Substitutions in a minibinder against a Moraxella fumarylacetoacetate hydrolase family protein

The target was a fumarylacetoacetate hydrolase family protein from Moraxella, or possibly one domain of it: MKHVIFKDGSTAPVNNIYCIGRSYAEHISELGNVPTGEPLVFLKPTTALSTDDTLRLPNYSEDIHHEVELVIYISEDVADDRTPDLSCILGYGIGLDLTARDIQNALKAKGMPWTTAKGFRDGAWLSILTKGIPTTHQISLTVNGDIRQDDSTDKLLFDMTYQLNFLHEKFGLRQGDIIYTGTPKGVSRLVSGDTLIARLDAESYTIHIA

The starting design was a 64-residue minibinder: QSLREILEEMFEELMEMLDEVIEANQENPSEELKEAAQRLREMMREVLAMIYQVALENGEDVGF

Folding the sequences together gives this model.
Amino acid sequence: MKHVIFKDGSTAPVNNIYCIGRSYAEHISELGNVPTGEPLVFLKPTTALSTDDTLRLPNYSEDIHHEVELVIYISEDVADDRTPDLSCILGYGIGLDLTARDIQNALKAKGMPWTTAKGFRDGAWLSILTKGIPTTHQISLTVNGDIRQDDSTDKLLFDMTYQLNFLHEKFGLRQGDIIYTGTPKGVSRLVSGDTLIARLDAESYTIHIA
Amino acid sequence: QSLREILEEMFEELMEMLDEVIEANQENPSEELKEAAQRLREMMREVLAMIYQVALENGEDVGF
Repeated sequence: MKHVIFKDGSTAPVNNIYCIGRSYAEHISELGNVPTGEPLVFLKPTTALSTDDTLRLPNYSEDIHHEVELVIYISEDVADDRTPDLSCILGYGIGLDLTARDIQNALKAKGMPWTTAKGFRDGAWLSILTKGIPTTHQISLTVNGDIRQDDSTDKLLFDMTYQLNFLHEKFGLRQGDIIYTGTPKGVSRLVSGDTLIARLDAESYTIHIA
Repeated sequence: QSLREILEEMFEELMEMLDEVIEANQENPSEELKEAAQRLREMMREVLAMIYQVALENGEDVGF
């Protein structure tokens, strides 16, 4: 059973890993995809979760991209007839939704599910979490000292309340669900030896690509 | 210029306006700016839906 780690030293189990795609408008335009009126949702297996400071890329892709994202943790089961709001959130942090872009593009062209492009081991990196409800946050990622992604969660087109309602209506939110809320523009390729710094406001987390 | 291209330009313009409203609200928070940002997000979501529908009607690739 995979767990998240909170700054107070406590841990909690992970249930589902939901990932929201196409939640920042500039990222949609950056990839050349036709926009839709709804966000895209996919899951990662819990074995994709890593809280380590070193990530290993799968050897079957030559085009792994970073995607820095605000991540939220759901505090308890939400009753089926309840409309969820931000009070359903126990904590938040920063994460990386690693994506095998070459595999993803091939799957998109065939109308196939993205699981092999997204669900690989170490594909869901996550920081230590802050207990509390997120507000507006600045998130960024540098690779080898170069800023690649840098934006505010205020620029979410499909904001967290929208995402909570969308996921609850489709699947039912439960205690231990984590949500990768989408990535801003600036996704780029990673290679072995890269040093990443993920930032959530003033907090920095160093990640090494093996 | 196709209808889809016009709508895509409209989306980009709304995105620039949203960025400006967000930056202004970060500098000097106000309820009026928060409401404006929310209305811009709603308009952008509607424009996305229109782009998607036009692409489908024209038999164009809609992603996925």

The site joined two main stretches of the target. One ran from helical A25, E26, I28 and S29 into a loop at V34 to G37. The other ran from S152 to Y162, with hydrophobic L157 and F158 beside charged D154 and K155. The binder laid two helices across both, and its tail rested on target V34. All structures and outcomes here were computed rather than measured, so every statement about binding is a prediction from a modeled interface. Each round altered the baseline, the best design up to that point.

Round 1 made M15I+A37I. Binder M15, in helix 1, lay against target A25 and E26, while binder A37, in helix 2, had no consistent partner. The calculation was indifferent, and the pair was dropped. I15 retained only target A25, and I37 found no steady contact. Elsewhere, binder R41 gained a salt bridge to target D159 and binder F64 met target W114, without net benefit.

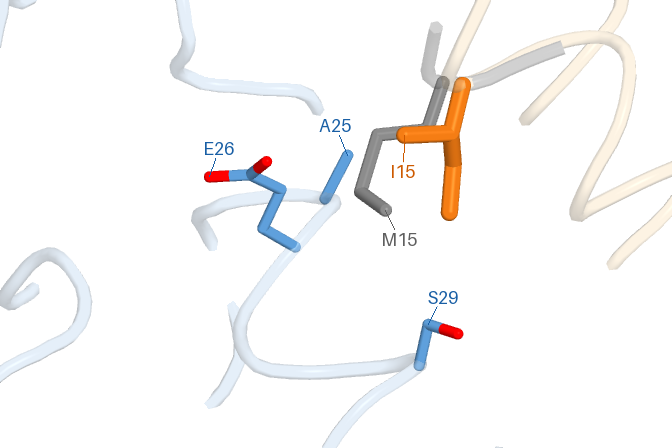
M15I beside target A25, E26 and S29, with the old side chain gray, the new one orange and target residues blue. Only one of the repeated predictions is pictured each time, with dashes for its possible hydrogen bonds; the text goes by what most predictions agree on, which may be fewer bonds.

Round 2 tried R45I in helix 2, where arginine hydrogen-bonded to the backbone of target L157 and rested against L157, F158 and Y162. Predicted affinity was about the same, so arginine stayed. Isoleucine kept the packing without the hydrogen bond, and binder I51 lost touch with target P35. The arginine's aliphatic stem was probably its useful part.

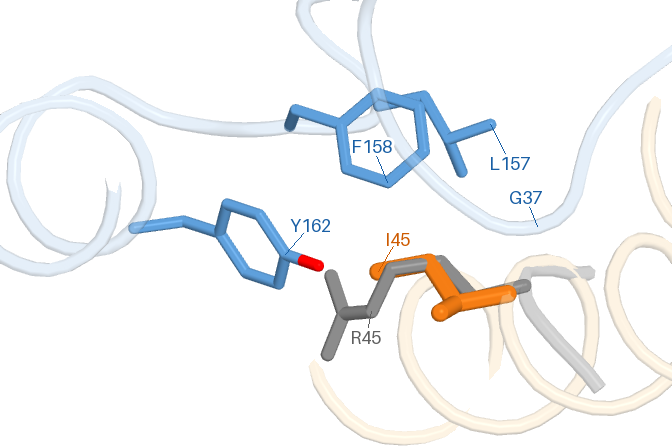
R45I with target G37, L157, F158 and Y162.

In round 3, R45K+A49F changed that arginine again, along with a helix 2 alanine that grazed target G37. The pair was neither favored nor disfavored and was not kept. K45 lay against target L157 and F158, while F49 found no lasting partner. The binder's tail picked up target R22 and W114, and its I51 again left target P35. The added ring apparently had little to hold on to.

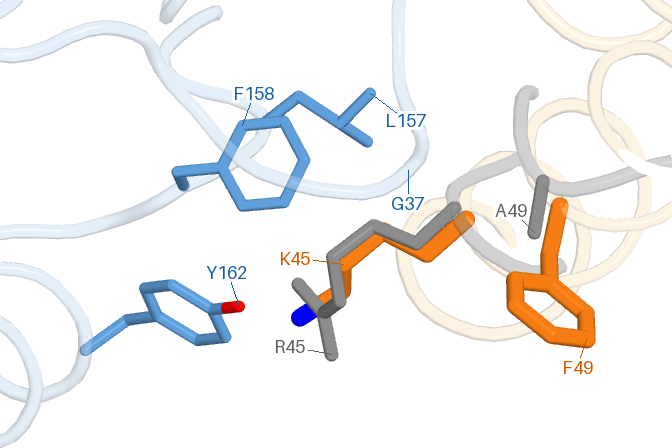
R45K+A49F with target G37, L157, F158 and Y162.

Round 4 introduced D19L in helix 1. The aspartate formed a salt bridge with target K155 and sat close to the like charge of target E26. The substitution was expected to enhance affinity greatly, and it became the baseline. Leucine nestled against both E26 and K155. It probably relieved the repulsion and spared the cost of desolvating a carboxylate, while covering the methylene groups of those side chains. Together these effects seemed to outweigh the salt bridge.

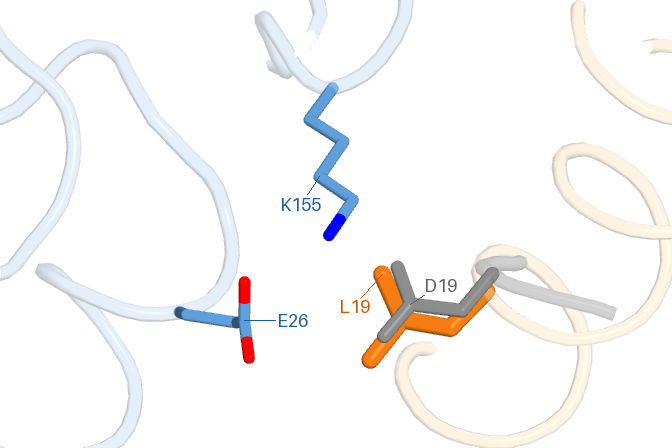
D19L with target E26 and K155.

Round 5 added E12R+R41M to the D19L design. Binder E12, in helix 1, only brushed target S29 in this baseline. Binder R41, in helix 2, hydrogen-bonded to the backbone of target D154 and L156 and leaned on L157. The calculation disfavored the pair, and it was discarded. R12 had no steady partner, M41 kept the packing but not the hydrogen bonds, and binder F64 lost target L40. Losing the backbone bonds was a plausible cause, though neither substitution was tested alone.

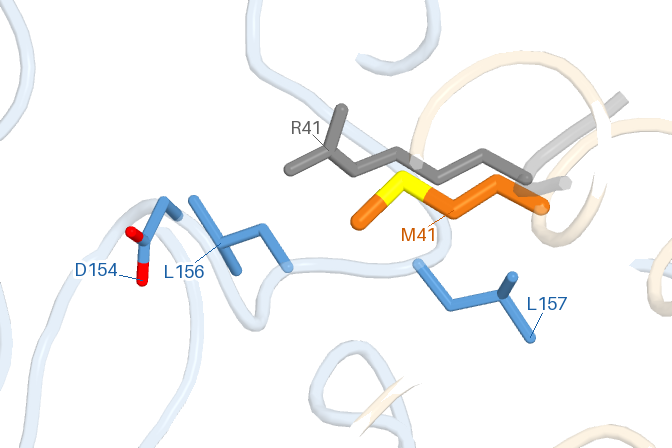
R41M with target D154, L156 and L157.

Round 6, R41T+A49H, replaced the same backbone-binding arginine and the alanine near target G37. A large reduction in affinity was expected, and the baseline stood. The binder adopted a different pose, with T41 against target K155 and H49 hydrogen-bonded to target D159 while also touching T161 and Y162. Threonine was probably too short to reach the arginine's backbone partners, although the histidine may also have encouraged the shift.

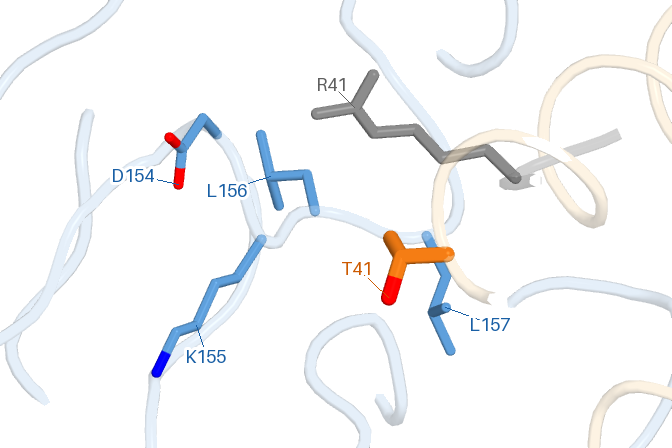
R41T with target D154, K155, L156 and L157.

Round 7 tested Y52E in helix 2, where the ring lay on target P35 and T36. The calculation showed no real preference, so tyrosine remained. Glutamate kept target T36 and hydrogen-bonded to the backbone of G37, apparently an even trade of packing for a polar contact.

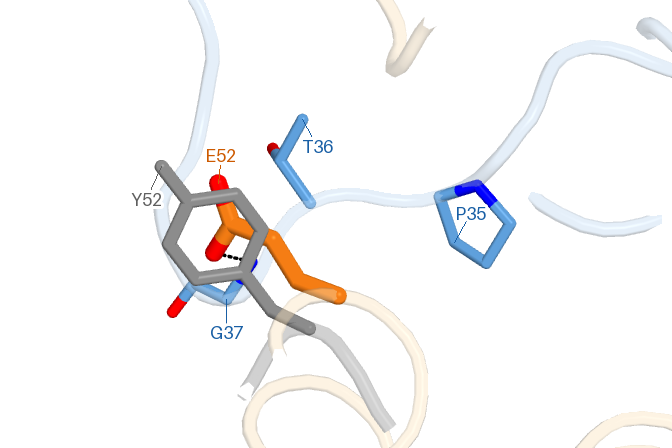
Y52E with target P35, T36 and G37.

In round 8, M15Y replaced the methionine lying against target A25 and E26. This was expected to reduce affinity and was not retained. Tyrosine touched the same residues, but binder L19 lost target E26, and binder L48 lost target I28 and F158. New contacts from binder F11 to target A25 and from binder Q38 to target D159 did not compensate. The rigid ring may have pried the neighboring packing apart.

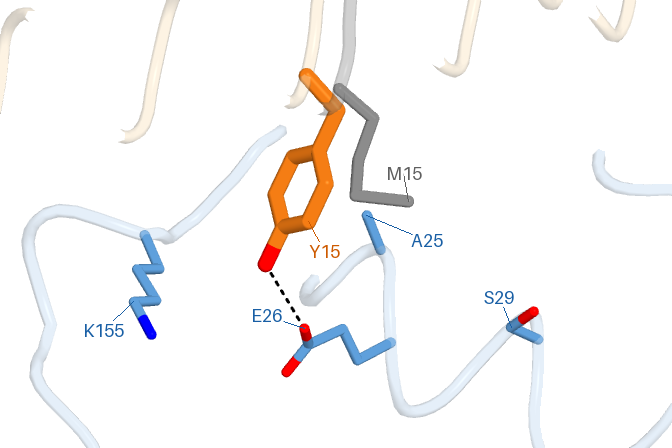
M15Y with target A25, E26, S29 and K155.

Round 9 made E12D, shortening the glutamate that skimmed target S29. Expected affinity hardly moved, and the baseline was unchanged. Aspartate did hydrogen-bond to S29, but such a bond, competing with water, was probably worth little.

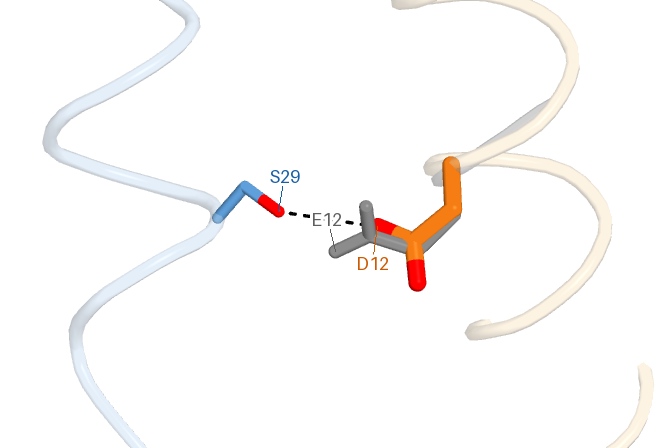
E12D with target S29.

Round 10 combined Q26K+R41W. The helix 1 glutamine lightly touched target Q138, S152 and D154, and the arginine held the backbone of target D154 and L156. The pair was strongly disfavored and set aside. No reliable pose emerged, leaving no new contacts to interpret. Tryptophan may have been too bulky for the arginine's place, but the lysine's share was unknown.

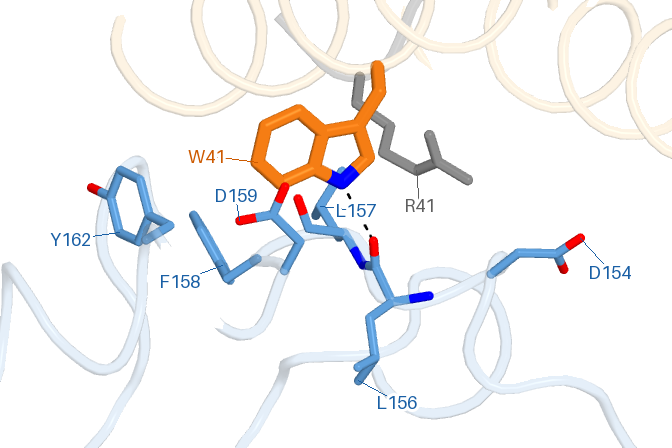
R41W with target D154, L156, L157, F158, D159 and Y162.

Round 11 made L19K+M44I. The leucine covered target E26 and K155, and the methionine, in helix 2, met target L157. The substitutions were expected to reduce affinity sharply, and neither was kept. The binder could not be placed with confidence. A lysine beside target K155 could have brought back charge repulsion, and beta-branched isoleucine might have fitted L157 poorly, but both explanations were conjecture.

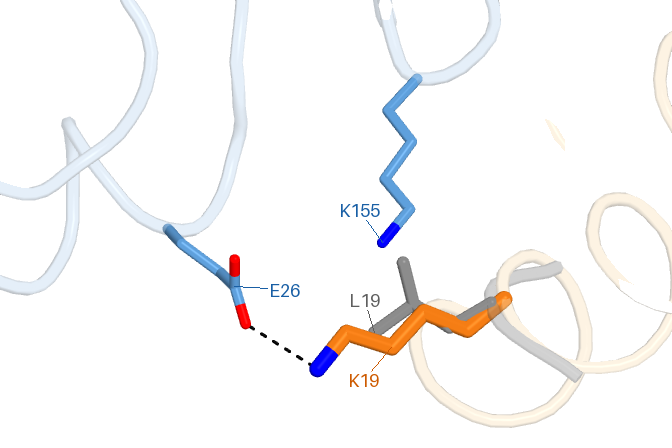
L19K with target E26 and K155.

Round 12 tried F11V+M15R in helix 1. In the baseline, the phenylalanine contacted target I28 and L157, and the methionine contacted target A25 and E26. The calculation heavily disfavored this variant, which was dropped. Its position on the target was uncertain. Shrinking a ring that spanned both stretches of the site while adding a charge one turn away probably disrupted the binder's hydrophobic face.

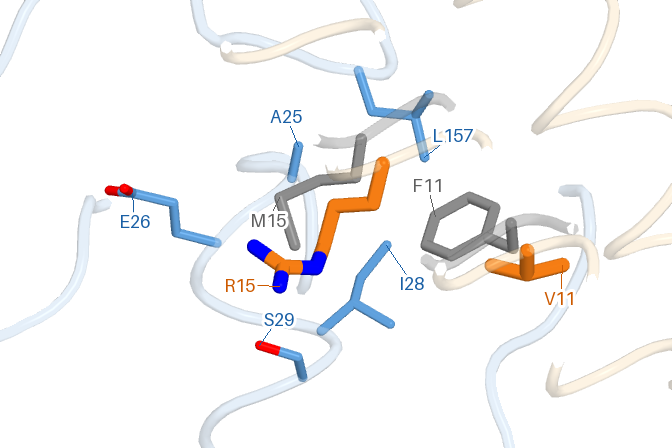
F11V+M15R with target A25, E26, I28, S29 and L157.

In round 13, R41K+A49L replaced the arginine bonded to the backbone of target D154 and L156 and the alanine grazing target G37. The pair was expected to enhance affinity, and both joined D19L in the baseline. Lysine preserved the backbone bonds and the contact with target L157, while leucine still only grazed G37. A long, positively charged donor seemed to suit position 41, but these unchanged contacts did not explain the gain, and neither substitution could be credited alone.

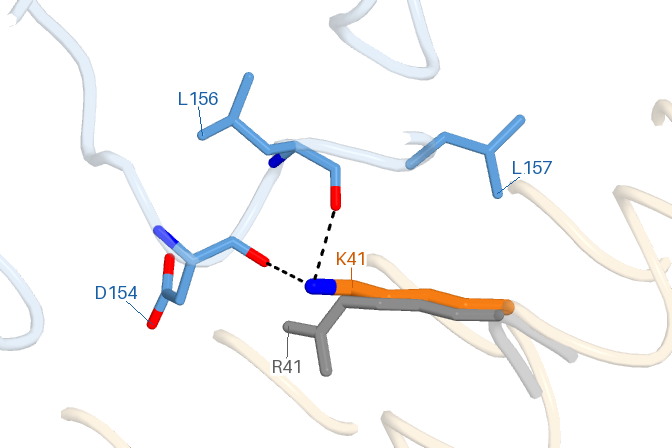
R41K with target D154, L156 and L157.

Round 14 repeated R45I on the new baseline, where arginine still bonded to the backbone of target L157 and lay along L157, F158 and Y162. The calculation rated the two designs about equal, and arginine was retained. Isoleucine again kept the packing alone, reinforcing the inference that this hydrogen bond was dispensable.

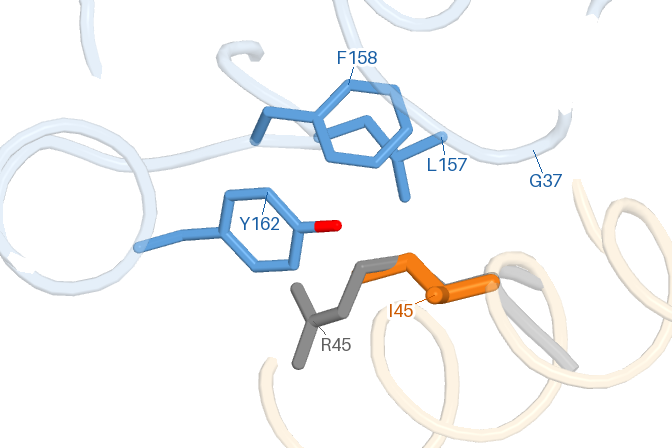
R45I beside target G37, L157, F158 and Y162.

Round 15 paired K34A+Y52E in helix 2. The lysine had no persistent target contact, and the tyrosine rested on target T36. Little change in affinity was expected, so neither was adopted. A34 likewise lacked a partner, and E52 again touched target T36 and bonded to the G37 backbone. Binder M15 lost target E26. Both substituted positions appeared tolerant of these changes.

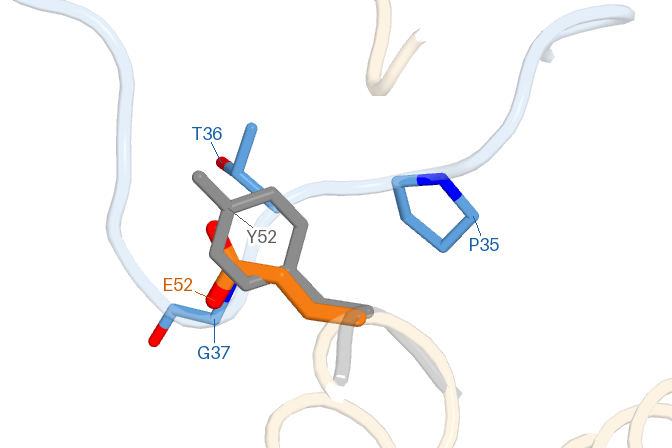
Y52E beside target P35, T36 and G37.

Round 16 made K41G+F64Y. The lysine engaged target D154, L156 and L157, and the binder's terminal phenylalanine hydrogen-bonded through its backbone to target R22. This pair was disfavored by a wide margin and discarded. Glycine scarcely reached target L157, and tyrosine only brushed target L40 and K108, without the R22 bond. Losing the lysine's bonds and putting glycine in a helix were likely costs, though the tail may also have contributed.

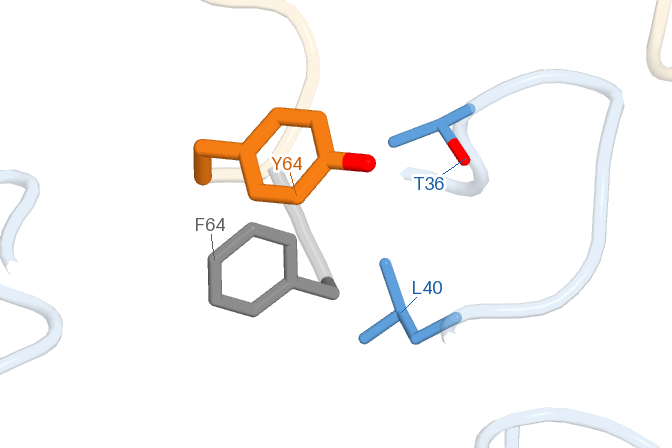
F64Y with target T36 and L40, with the old binder superimposed on the new pose.

Round 17 tested L18I+F64M. The helix 1 leucine made slight contact with target A25, and the phenylalanine's backbone bonded to target R22. The pair was expected to reduce affinity greatly and was not kept. I18 had no steady contact, whereas M64 retained the R22 bond and added target L40 and W114. Binder F11 lost target L157. Beta branching might have disturbed helix 1, but the contacts did not readily explain so large a drop.

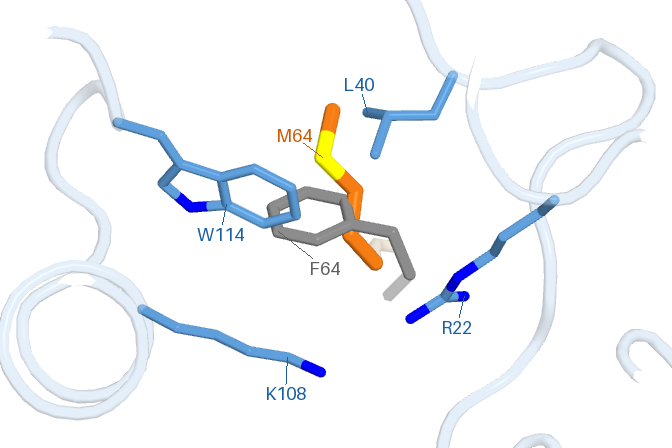
F64M with target R22, L40, K108 and W114.

The best design overall carried D19L+R41K+A49L, had a confidently modeled interface and was strongly favored over the start: QSLREILEEMFEELMEMLLEVIEANQENPSEELKEAAQRLKEMMREVLLMIYQVALENGEDVGF

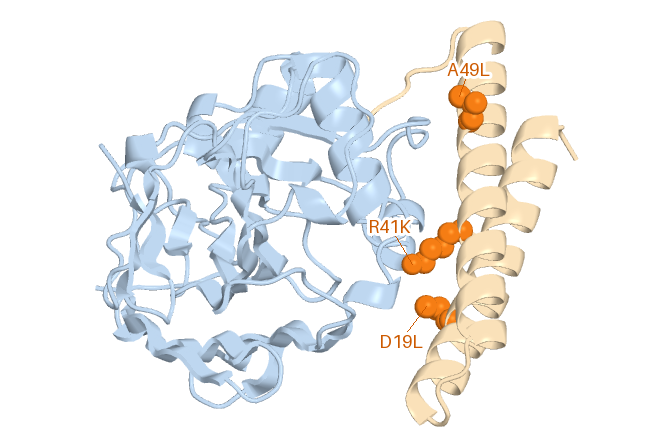
The final complex, with the target pale blue, the binder pale orange and the side chains of D19L+R41K+A49L as orange spheres.

The predictions most clearly favored a hydrophobic side chain, leucine, at binder position 19, against the oppositely charged target E26 and K155. They also favored lysine or arginine at position 41, donating hydrogen bonds to the backbone of target D154 and L156, with lysine doing best in company with binder L49. Every variant without such a donor fared worse, although each carried a second substitution. Around these positions, binder F11, M15, M44 and L48 supplied nonpolar packing over target A25, I28, P35, L157 and F158. Binder position 45 seemed to need only aliphatic bulk, position 52 accepted tyrosine or glutamate, and position 12 accepted either acid.

The calculation argued against aspartate at binder position 19 and tyrosine at 15. On the weaker evidence of paired substitutions, it also discouraged a positive charge at either position, a smaller residue at 11, and changes to binder L18 or F64. New hydrogen bonds from positions 12 and 52 brought no predicted gain, so the priority was to avoid like-charge neighbors at position 19 while preserving the nonpolar face and the backbone bonds from position 41.